Scientist: The target is an HTH cro/C1-type domain-containing protein from Clostridia: MKNRIAEYRKKAGMSQDQLSKKIGISRPYLSDIERGIKIPGAIIVKKICNILKTNFEALFFTEDVHYSEHILLKTAGRER

The starting antibody Fv, numbered sequentially along each chain, is: VH: QVQLQQSGTELKKPGASVKISCKATGYTFTNVAFEWIKQRPGHGLEWIGEILLKDGKTNYNENFKGKATFTANTSSNTVYMQLSSLTSEDSAVYYCARLEIIDDSNYWGQGTLVTVSA VL: DIVMTQSQKFMSTSVGDRVSVTCKASQNVFIFLAWYQEKPGQSPKTLIYSTSTRHSGVPDRFTGSASGTDFTLTITNVQSEDLAEYFCQQRLEPPPTFGGGTKLEIK

Predicted complex (target, then binder):
């Protein structure tokens, strides 16, 4: 399951070890989640979103239309 | 293989309390939630709430606050639900389920019939 | 609360058929949906979690899928032992609510 957790984690200045401890999971399991090998449960995903200050749609690109995301990022000033 | 064993059938009078147990056997993990679900004919399945085994944290459905209370004995992998001030509306089959928080897989107990009659 | 709607309360099929049980969420639940099977006289059994992940020991003739807020449990090569009531449940937002159930009859 493709995701941007590693991207958002690095923007927050966190190592995998730091994030996994905050979530309450093992670092290897977080690595598997970030690599898309494992599908996390809803409680784990909510913790990730809260810690990284984002939402499910931002982290878990669901084969959605990339163009809409690009437009939103422009509007939000990501291109500044 | 994880198994959940619930306590047996309860026959109670209005105004009484009942305490239902749910024991997990097999492999023991600390990062699980035990959920309680009510089933009445014609009312489907209702989630009552959950207790996290590791730290005893509870979350209740608003509709069951003041009705249901969860406790746990972590050394025996056993959780309890107490139902207070019983009425005929509390007559149901009550299930426990053990949720793996890490991936959302779960296992169901066999159910406990509670009958409340005068 | 998120309302989970199983619009078909009863369905009838035959051994060997393909049948689809549907469930609609009142708002986006992403992948956080499970399917349960309750056979007559038995407690519920988990079939599918996270929309499409089969639980241990569940035959591959049971598959889960989604399109937006519409979720589908598909049973191929239906067997007589598939006589049961099937429930969906969302797990995104507490309370994790259930659908009303679909009773599958095998002719």
């Amino acid at each position: 399951m493709k995701n941007r957790i590693a991207e958002y984690r690095k923007k927050a200045g966190m190592s995998q070890d730091q994030l996994s401890k905050k979530i309450g999971i093992s670092r290897p399991y977080l690595s598997d989640i970030e690599r898309g090998i494992k599908i996390p449960g809803a409680i784990i995903v909510k913790k990730i979103c809260n810690i990284l200050k984002t939402n499910f749609e931002a982290l878990f690109f669901t084969e959605d239309v990339h163009y809409s995301e690009h437009i939103l990022l422009k509007t939000a000033g990501r291109e500044r | 293989q994880v198994q959940l064993q619930q306590s047996g059938t309860e026959l109670k009078k209005p105004g009484a309390s009942v305490k239902i147990s749910c024991k997990a056997t097999g492999y023991t993990f600390t990062n699980v939630a035990f959920e309680w679900i009510k089933q009445r004919p014609g009312h489907g399945l209702e989630w009552i709430g959950e207790i996290l085994l590791k730290d005893g944290k509870t979350n209740y459905n608003e509709n069951f606050k003041g009705k249901a209370t969860f406790t746990a004995n972590t050394s025996s992998n056993t959780v309890y639900m107490q139902l207070s001030s019983l009425t005929s509306e509390d007559s149901a089959v009550y299930y426990c389920a053990r949720l793996e928080i890490i991936d959302d897989s779960n296992y169901w107990g066999q159910g406990t019939l509670v009958t409340v009659s005068a | 609360d998120i309302v989970m709607t199983q619009s078909q309360k009863f369905m009838s099929t035959s051994v060997g058929d393909r049948v689809s049980v549907t469930c609609k969420a009142s708002q986006n639940v992403f992948i956080f949906l499970a399917w349960y099977q309750e056979k007559p006289g038995q407690s519920p059994k988990t079939l599918i979690y996270s929309t499409s992940t089969r639980h241990s020991g569940v035959p591959d003739r049971f598959t889960g899928s989604a399109s937006g807020t519409d979720f589908t449990l598909t049973i191929t090569n239906v067997q007589s032992e598939d006589l049961a009531e099937y429930f969906c449940q969302q797990r995104l937002e507490p309370p994790p609510t259930f659908g009303g159930g679909t009773k599958l009859e095998i002719k």

Colleague: All structures here, and all verdicts on whether binding rises, falls or holds, are computed rather than measured.

Scientist: What does light Leu92→Gln do to the interaction with the target?

Colleague: It is predicted to loosen it, so leucine stays. This CDR-L3 residue hydrogen-bonds to target Lys46 through its backbone, as glutamine still does. Farther off, heavy Ile101 loses contact with target Ile44, so leucine may help seat the antibody indirectly.

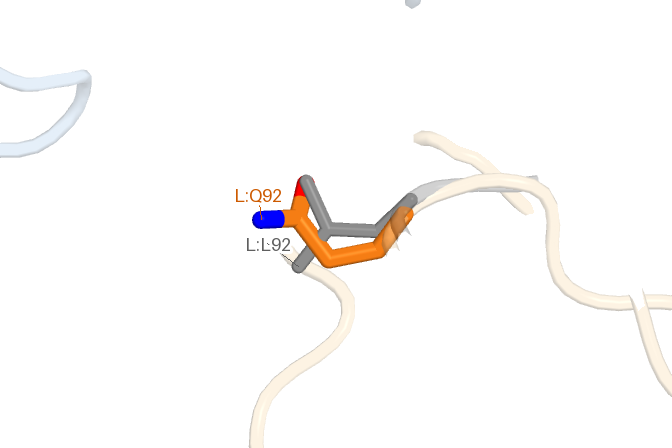
Light Leu92→Gln, with the old side chain gray and the new one orange; target residues, blue in these close-ups, are too distant to appear. In every panel, a dashed line is a polar contact in that particular model; some don't hold up in repeat predictions, and the text doesn't count them.

Scientist: Does light Phe30→His gain or lose affinity?

Colleague: It gains predicted affinity and becomes the best design so far. Either ring at this CDR-L1 position rests against target Phe56 and Glu57, though the pose shifts. The smaller, more polar histidine may suit a spot beside an acid.

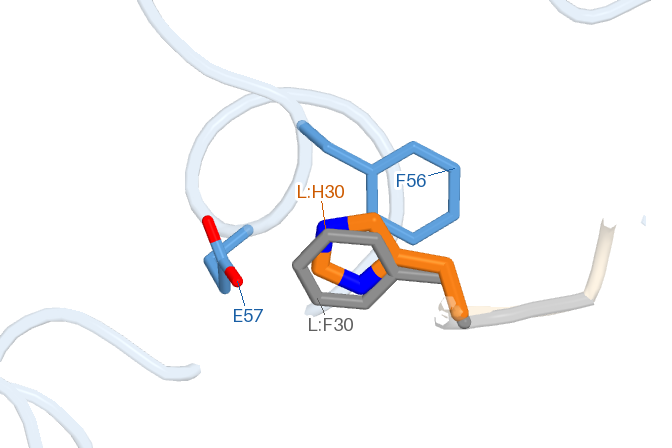
Light Phe30→His beside target Phe56 and Glu57.

Scientist: Would heavy Ile102→Tyr + heavy Asp103→Arg + heavy Asp104→Gln + light Glu93→Asp disrupt binding?

Colleague: Yes, severely in the prediction, so none is kept. In CDR-H3, Tyr102 touches target Ile25 and Tyr29 but loses Ile102's backbone hydrogen bonds to target Tyr29 and Gly41. Gln104 bonds to target Tyr29 and Ile39 instead of Ala42. Arg103 meets target Ile43, which heavy Ile101 releases as the pose moves. Light Asp93 preserves the salt bridge to target Lys46. The rearranged heavy loop is the likely problem, but no single mutation can be blamed.

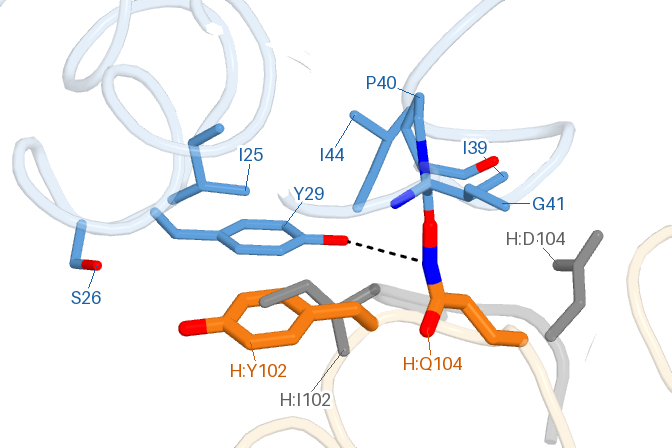
Heavy Ile102→Tyr and Asp104→Gln near target Ile25, Tyr29, Ile39 and Gly41.

Scientist: What happens with heavy Ile102→Lys + light His30→Lys + light His55→Phe + light Pro96→Tyr?

Colleague: The modelled interaction loosens greatly, and the set is dropped. Heavy Lys102 retains the backbone bonds, while light Lys30 stays against target Phe56 and forms a salt bridge with Glu57. Light positions 55 and 96 make no lasting contact before or after. The pose shifts, but these contacts don't explain the loss.

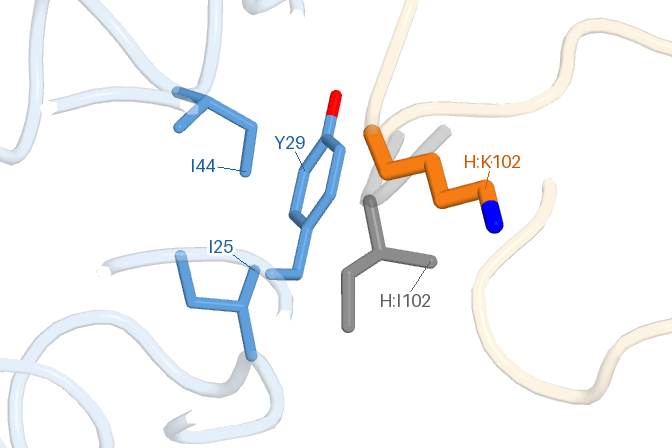
Heavy Ile102→Lys near target Ile25, Tyr29 and Ile44.

Scientist: Is affinity gained or lost with heavy Ile101→Lys + heavy Ile102→Thr + light Gln27→Arg + light Phe32→Arg?

Colleague: Much is lost in the prediction, and no reliable complex emerges, so we move on without them. Heavy Ile101 lay against target Ile43 and Ile44, heavy Ile102 against Tyr29, and light Phe32 against Gly41, Ala42, Val45 and Phe56. Light Gln27 had no stable partner. Putting charges on this largely nonpolar surface is plausibly costly.

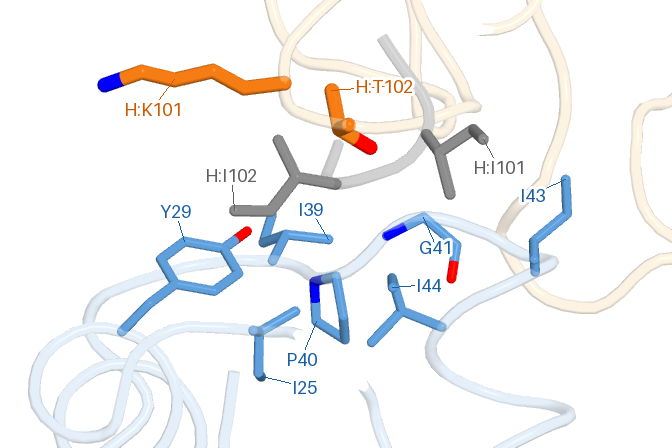
Heavy Ile101→Lys and Ile102→Thr near target Tyr29, Ile43 and Ile44.

Scientist: Would light Arg91→Leu disturb binding?

Colleague: Yes, predicted binding falls sharply, with no dependable pose, so arginine stays. It only grazes target Ala42, which hardly explains the effect. Its charge or long polar side chain may support the antibody's own loops.

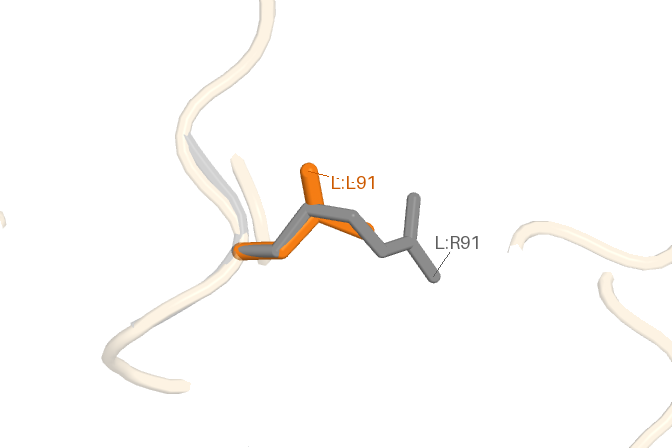
Light Arg91→Leu in close-up.

Scientist: What does light Glu93→Leu do to the interaction?

Colleague: It loosens it greatly in the model and is discarded. The CDR-L3 glutamate forms a salt bridge with target Lys46. Leucine cannot pair with that charge and finds no lasting contact, and the pose shifts. The acid appears to help position this design.

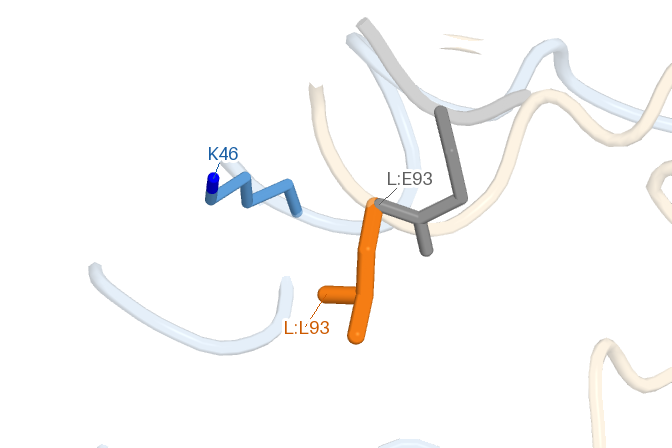
Light Glu93→Leu beside target Lys46.

Scientist: Does light Leu92→Arg raise or lower affinity?

Colleague: It lowers predicted affinity a great deal, so leucine remains. The backbone hydrogen bond to target Lys46 dwindles to a faint touch as the pose moves. Like charges may repel, although neutral glutamine also fared worse, suggesting leucine's shape or nonpolar character matters too.

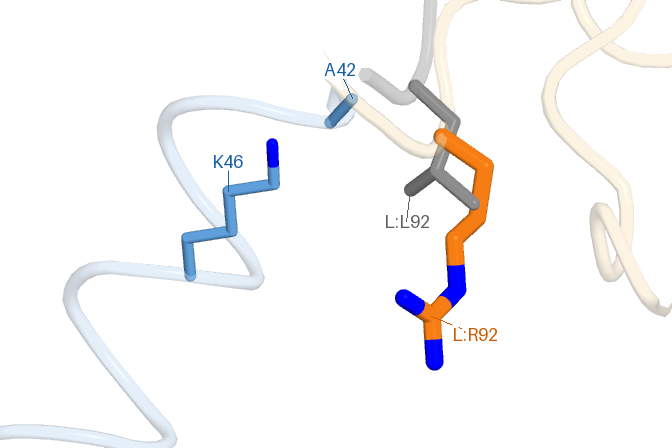
Light Leu92→Arg near target Ala42 and Lys46.

Scientist: Would heavy Ile102→Arg + heavy Asp103→Ala + heavy Asp104→Asn + light Ile31→Pro disrupt binding?

Colleague: Yes, the predicted damage is large and the antibody has no trustworthy placement, so all are rejected. They alter the heavy loop that meets target Tyr29, Gly41 and Ala42, removing its acids, while proline may distort CDR-L1 where light Ile31 touches target Met1. Their effects can't be separated.

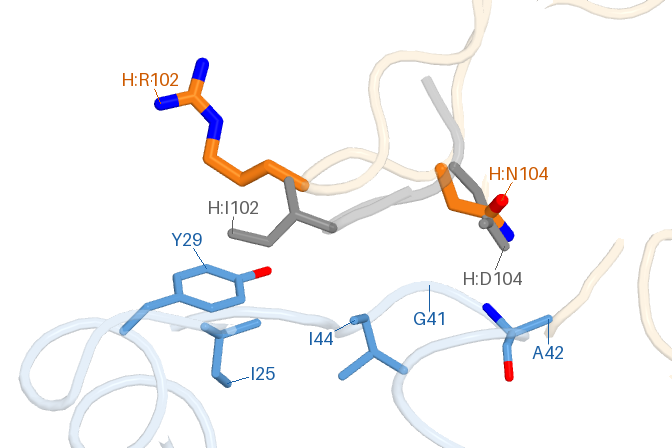
Heavy Ile102→Arg and Asp104→Asn near target Tyr29, Gly41 and Ala42.

Scientist: What does heavy Asp104→Ala do by itself?

Colleague: It greatly weakens the computed interaction, leaving no credible pose, so aspartate stays. Asp104 sits against target Gly41 and hydrogen-bonds to the backbone of Ala42, where a helix begins. A short acidic side chain suits the exposed amides at a helix start, and alanine probably fails because it cannot accept that bond.

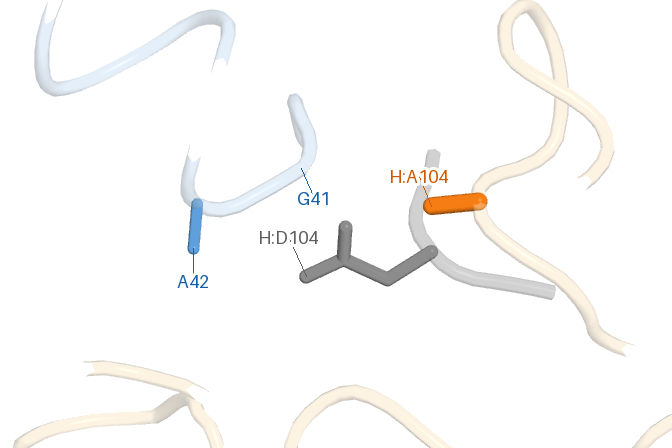
Heavy Asp104→Ala beside target Gly41 and Ala42.

Scientist: Does light Phe32→Arg alone gain or lose affinity?

Colleague: It loses heavily in the prediction, again without a reliable complex, and is dropped. The phenyl ring covers target Gly41, Ala42, Val45 and Phe56, a nonpolar patch that would presumably bury arginine's charge without a partner. This mutation could by itself account for the earlier loss in the combination containing it.

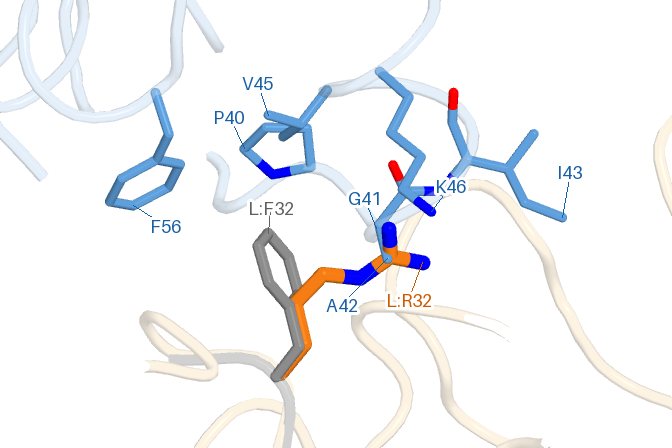
Light Phe32→Arg among target Gly41, Ala42, Val45 and Phe56.

Scientist: Would light Leu33→Val disrupt binding?

Colleague: No, it enhances predicted binding and joins light His30 in the best design so far. Neither side chain has a lasting target contact, so the contacts offer no explanation. The pose shifts, perhaps because valine adjusts how CDR-L1 presents neighboring Phe32.

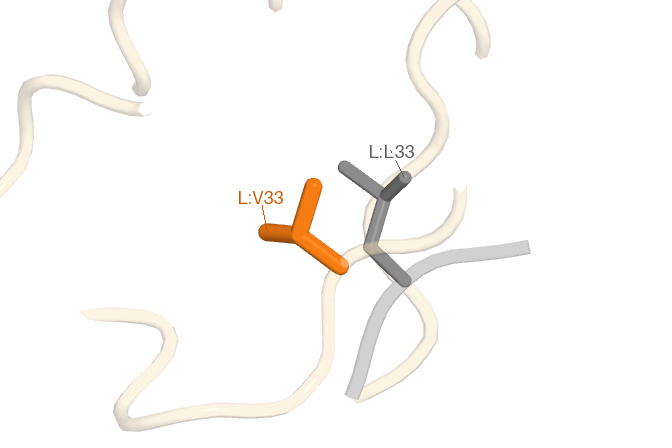
Light Leu33→Val in close-up.

Scientist: What does light Arg91→Lys do to the interaction?

Colleague: Nothing notable; the predicted interaction holds, and arginine is retained. Lysine brushes target Ala42 just as lightly. Since lysine is tolerated and leucine was not, a long, positively charged side chain seems to be what counts.

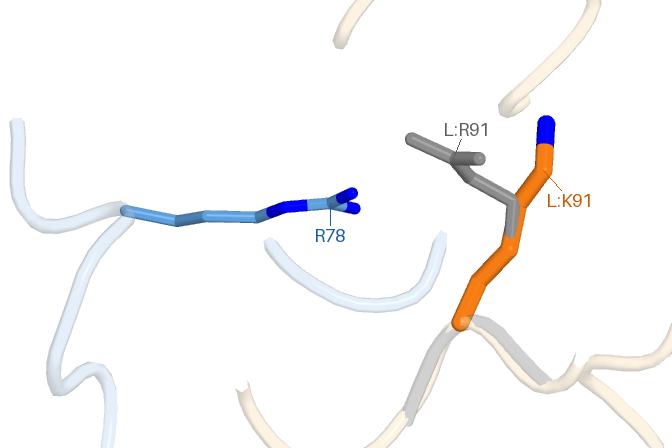
Light Arg91→Lys with target Arg78 nearby.

Scientist: Does heavy Leu99→Ile + light Ile31→Tyr + light Thr53→Ile + light Pro96→Tyr gain or lose affinity?

Colleague: It gains predicted affinity, and all are carried into the best design so far. Light Ile31 by now touches target Met1 and Phe56. Tyrosine keeps those, reaches Ile39 and hydrogen-bonds to the backbone of Pro40. In CDR-L2, Ile53 settles against target Ile39, which threonine only skimmed. Heavy 99 and light 96 still lack steady contacts. The better coverage may explain the gain, which comes even though light Glu93 loses its salt bridge to target Lys46.

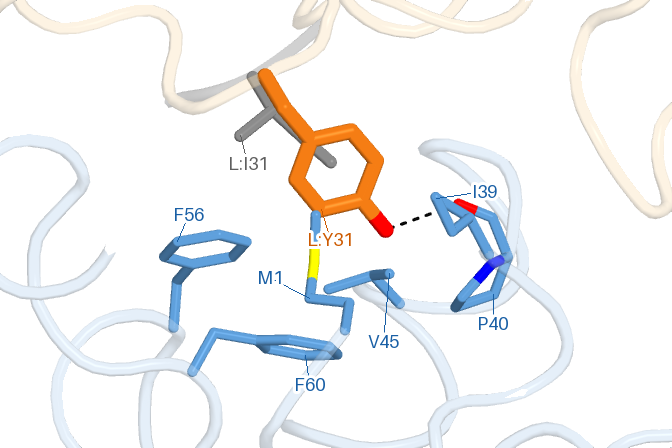
Light Ile31→Tyr near target Met1, Ile39, Pro40 and Phe56.

Scientist: Would light Tyr31→Val disturb binding?

Colleague: Yes, predicted binding weakens, so tyrosine stays. Valine touches only target Met1, giving up Ile39, Phe56 and the bond to Pro40. That supports a contribution from tyrosine's reach and hydroxyl, without showing what its companion mutations add.

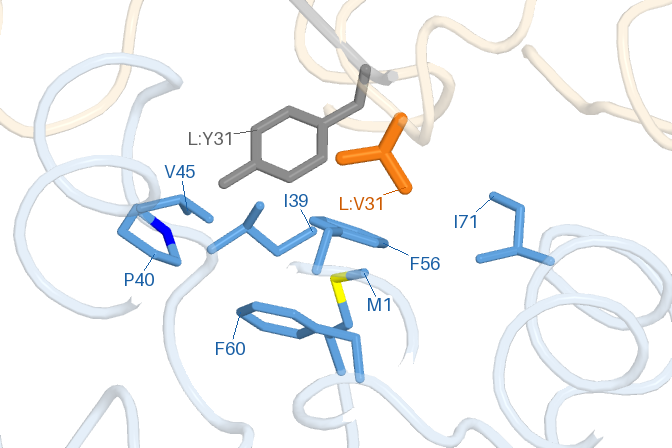
Light Tyr31→Val near target Met1, Ile39, Pro40 and Phe56.

Scientist: Which design is best overall?

Colleague: The one with heavy Leu99→Ile + light Phe30→His + light Ile31→Tyr + light Leu33→Val + light Thr53→Ile + light Pro96→Tyr. It is predicted to bind far better than the start, with a confidently modelled interface. Its sequence is: VH: QVQLQQSGTELKKPGASVKISCKATGYTFTNVAFEWIKQRPGHGLEWIGEILLKDGKTNYNENFKGKATFTANTSSNTVYMQLSSLTSEDSAVYYCARIEIIDDSNYWGQGTLVTVSA VL: DIVMTQSQKFMSTSVGDRVSVTCKASQNVHYFVAWYQEKPGQSPKTLIYSTSIRHSGVPDRFTGSASGTDFTLTITNVQSEDLAEYFCQQRLEPPYTFGGGTKLEIK

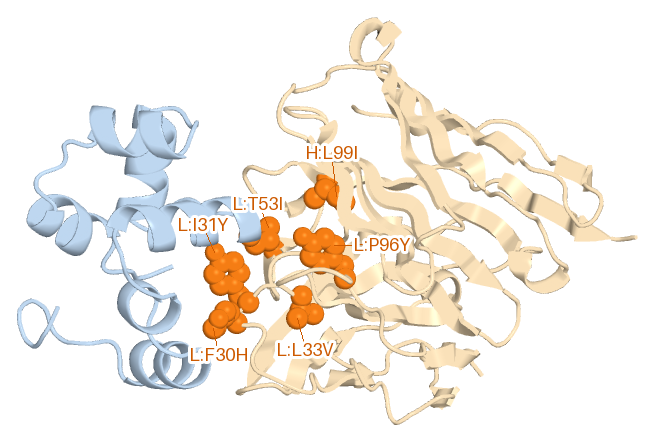
The final complex, with the target pale blue, the binder pale orange and side chains that differ from the start as orange spheres.

Scientist: What does this target want from a binder?

Colleague: The predictions favor nonpolar coverage with well-placed hydrogen bonds around the target's loop and helix from Ile39 to Lys46. On the heavy chain, that means Asp104 at the Ala42 backbone, Ile101 against Ile43 and Ile44, and Ile102 bonding through its backbone to Tyr29 and Gly41, though neither isoleucine was changed alone.

On the light chain, they favor Phe32 over the patch around Val45, Tyr31 reaching Ile39 and Pro40, and His30 beside Phe56, with Ile53 plausibly helping at Ile39. They also prefer valine at light 33, a positive residue at 91 and leucine at 92. Light Glu93 mattered earlier, although the final pose does without its salt bridge.

They argue against positive charge at light 32 or 92, leucine at light 91 or 93, shrinking light Tyr31, removing heavy Asp104's acid, and rewriting several CDR-H3 contact residues at once.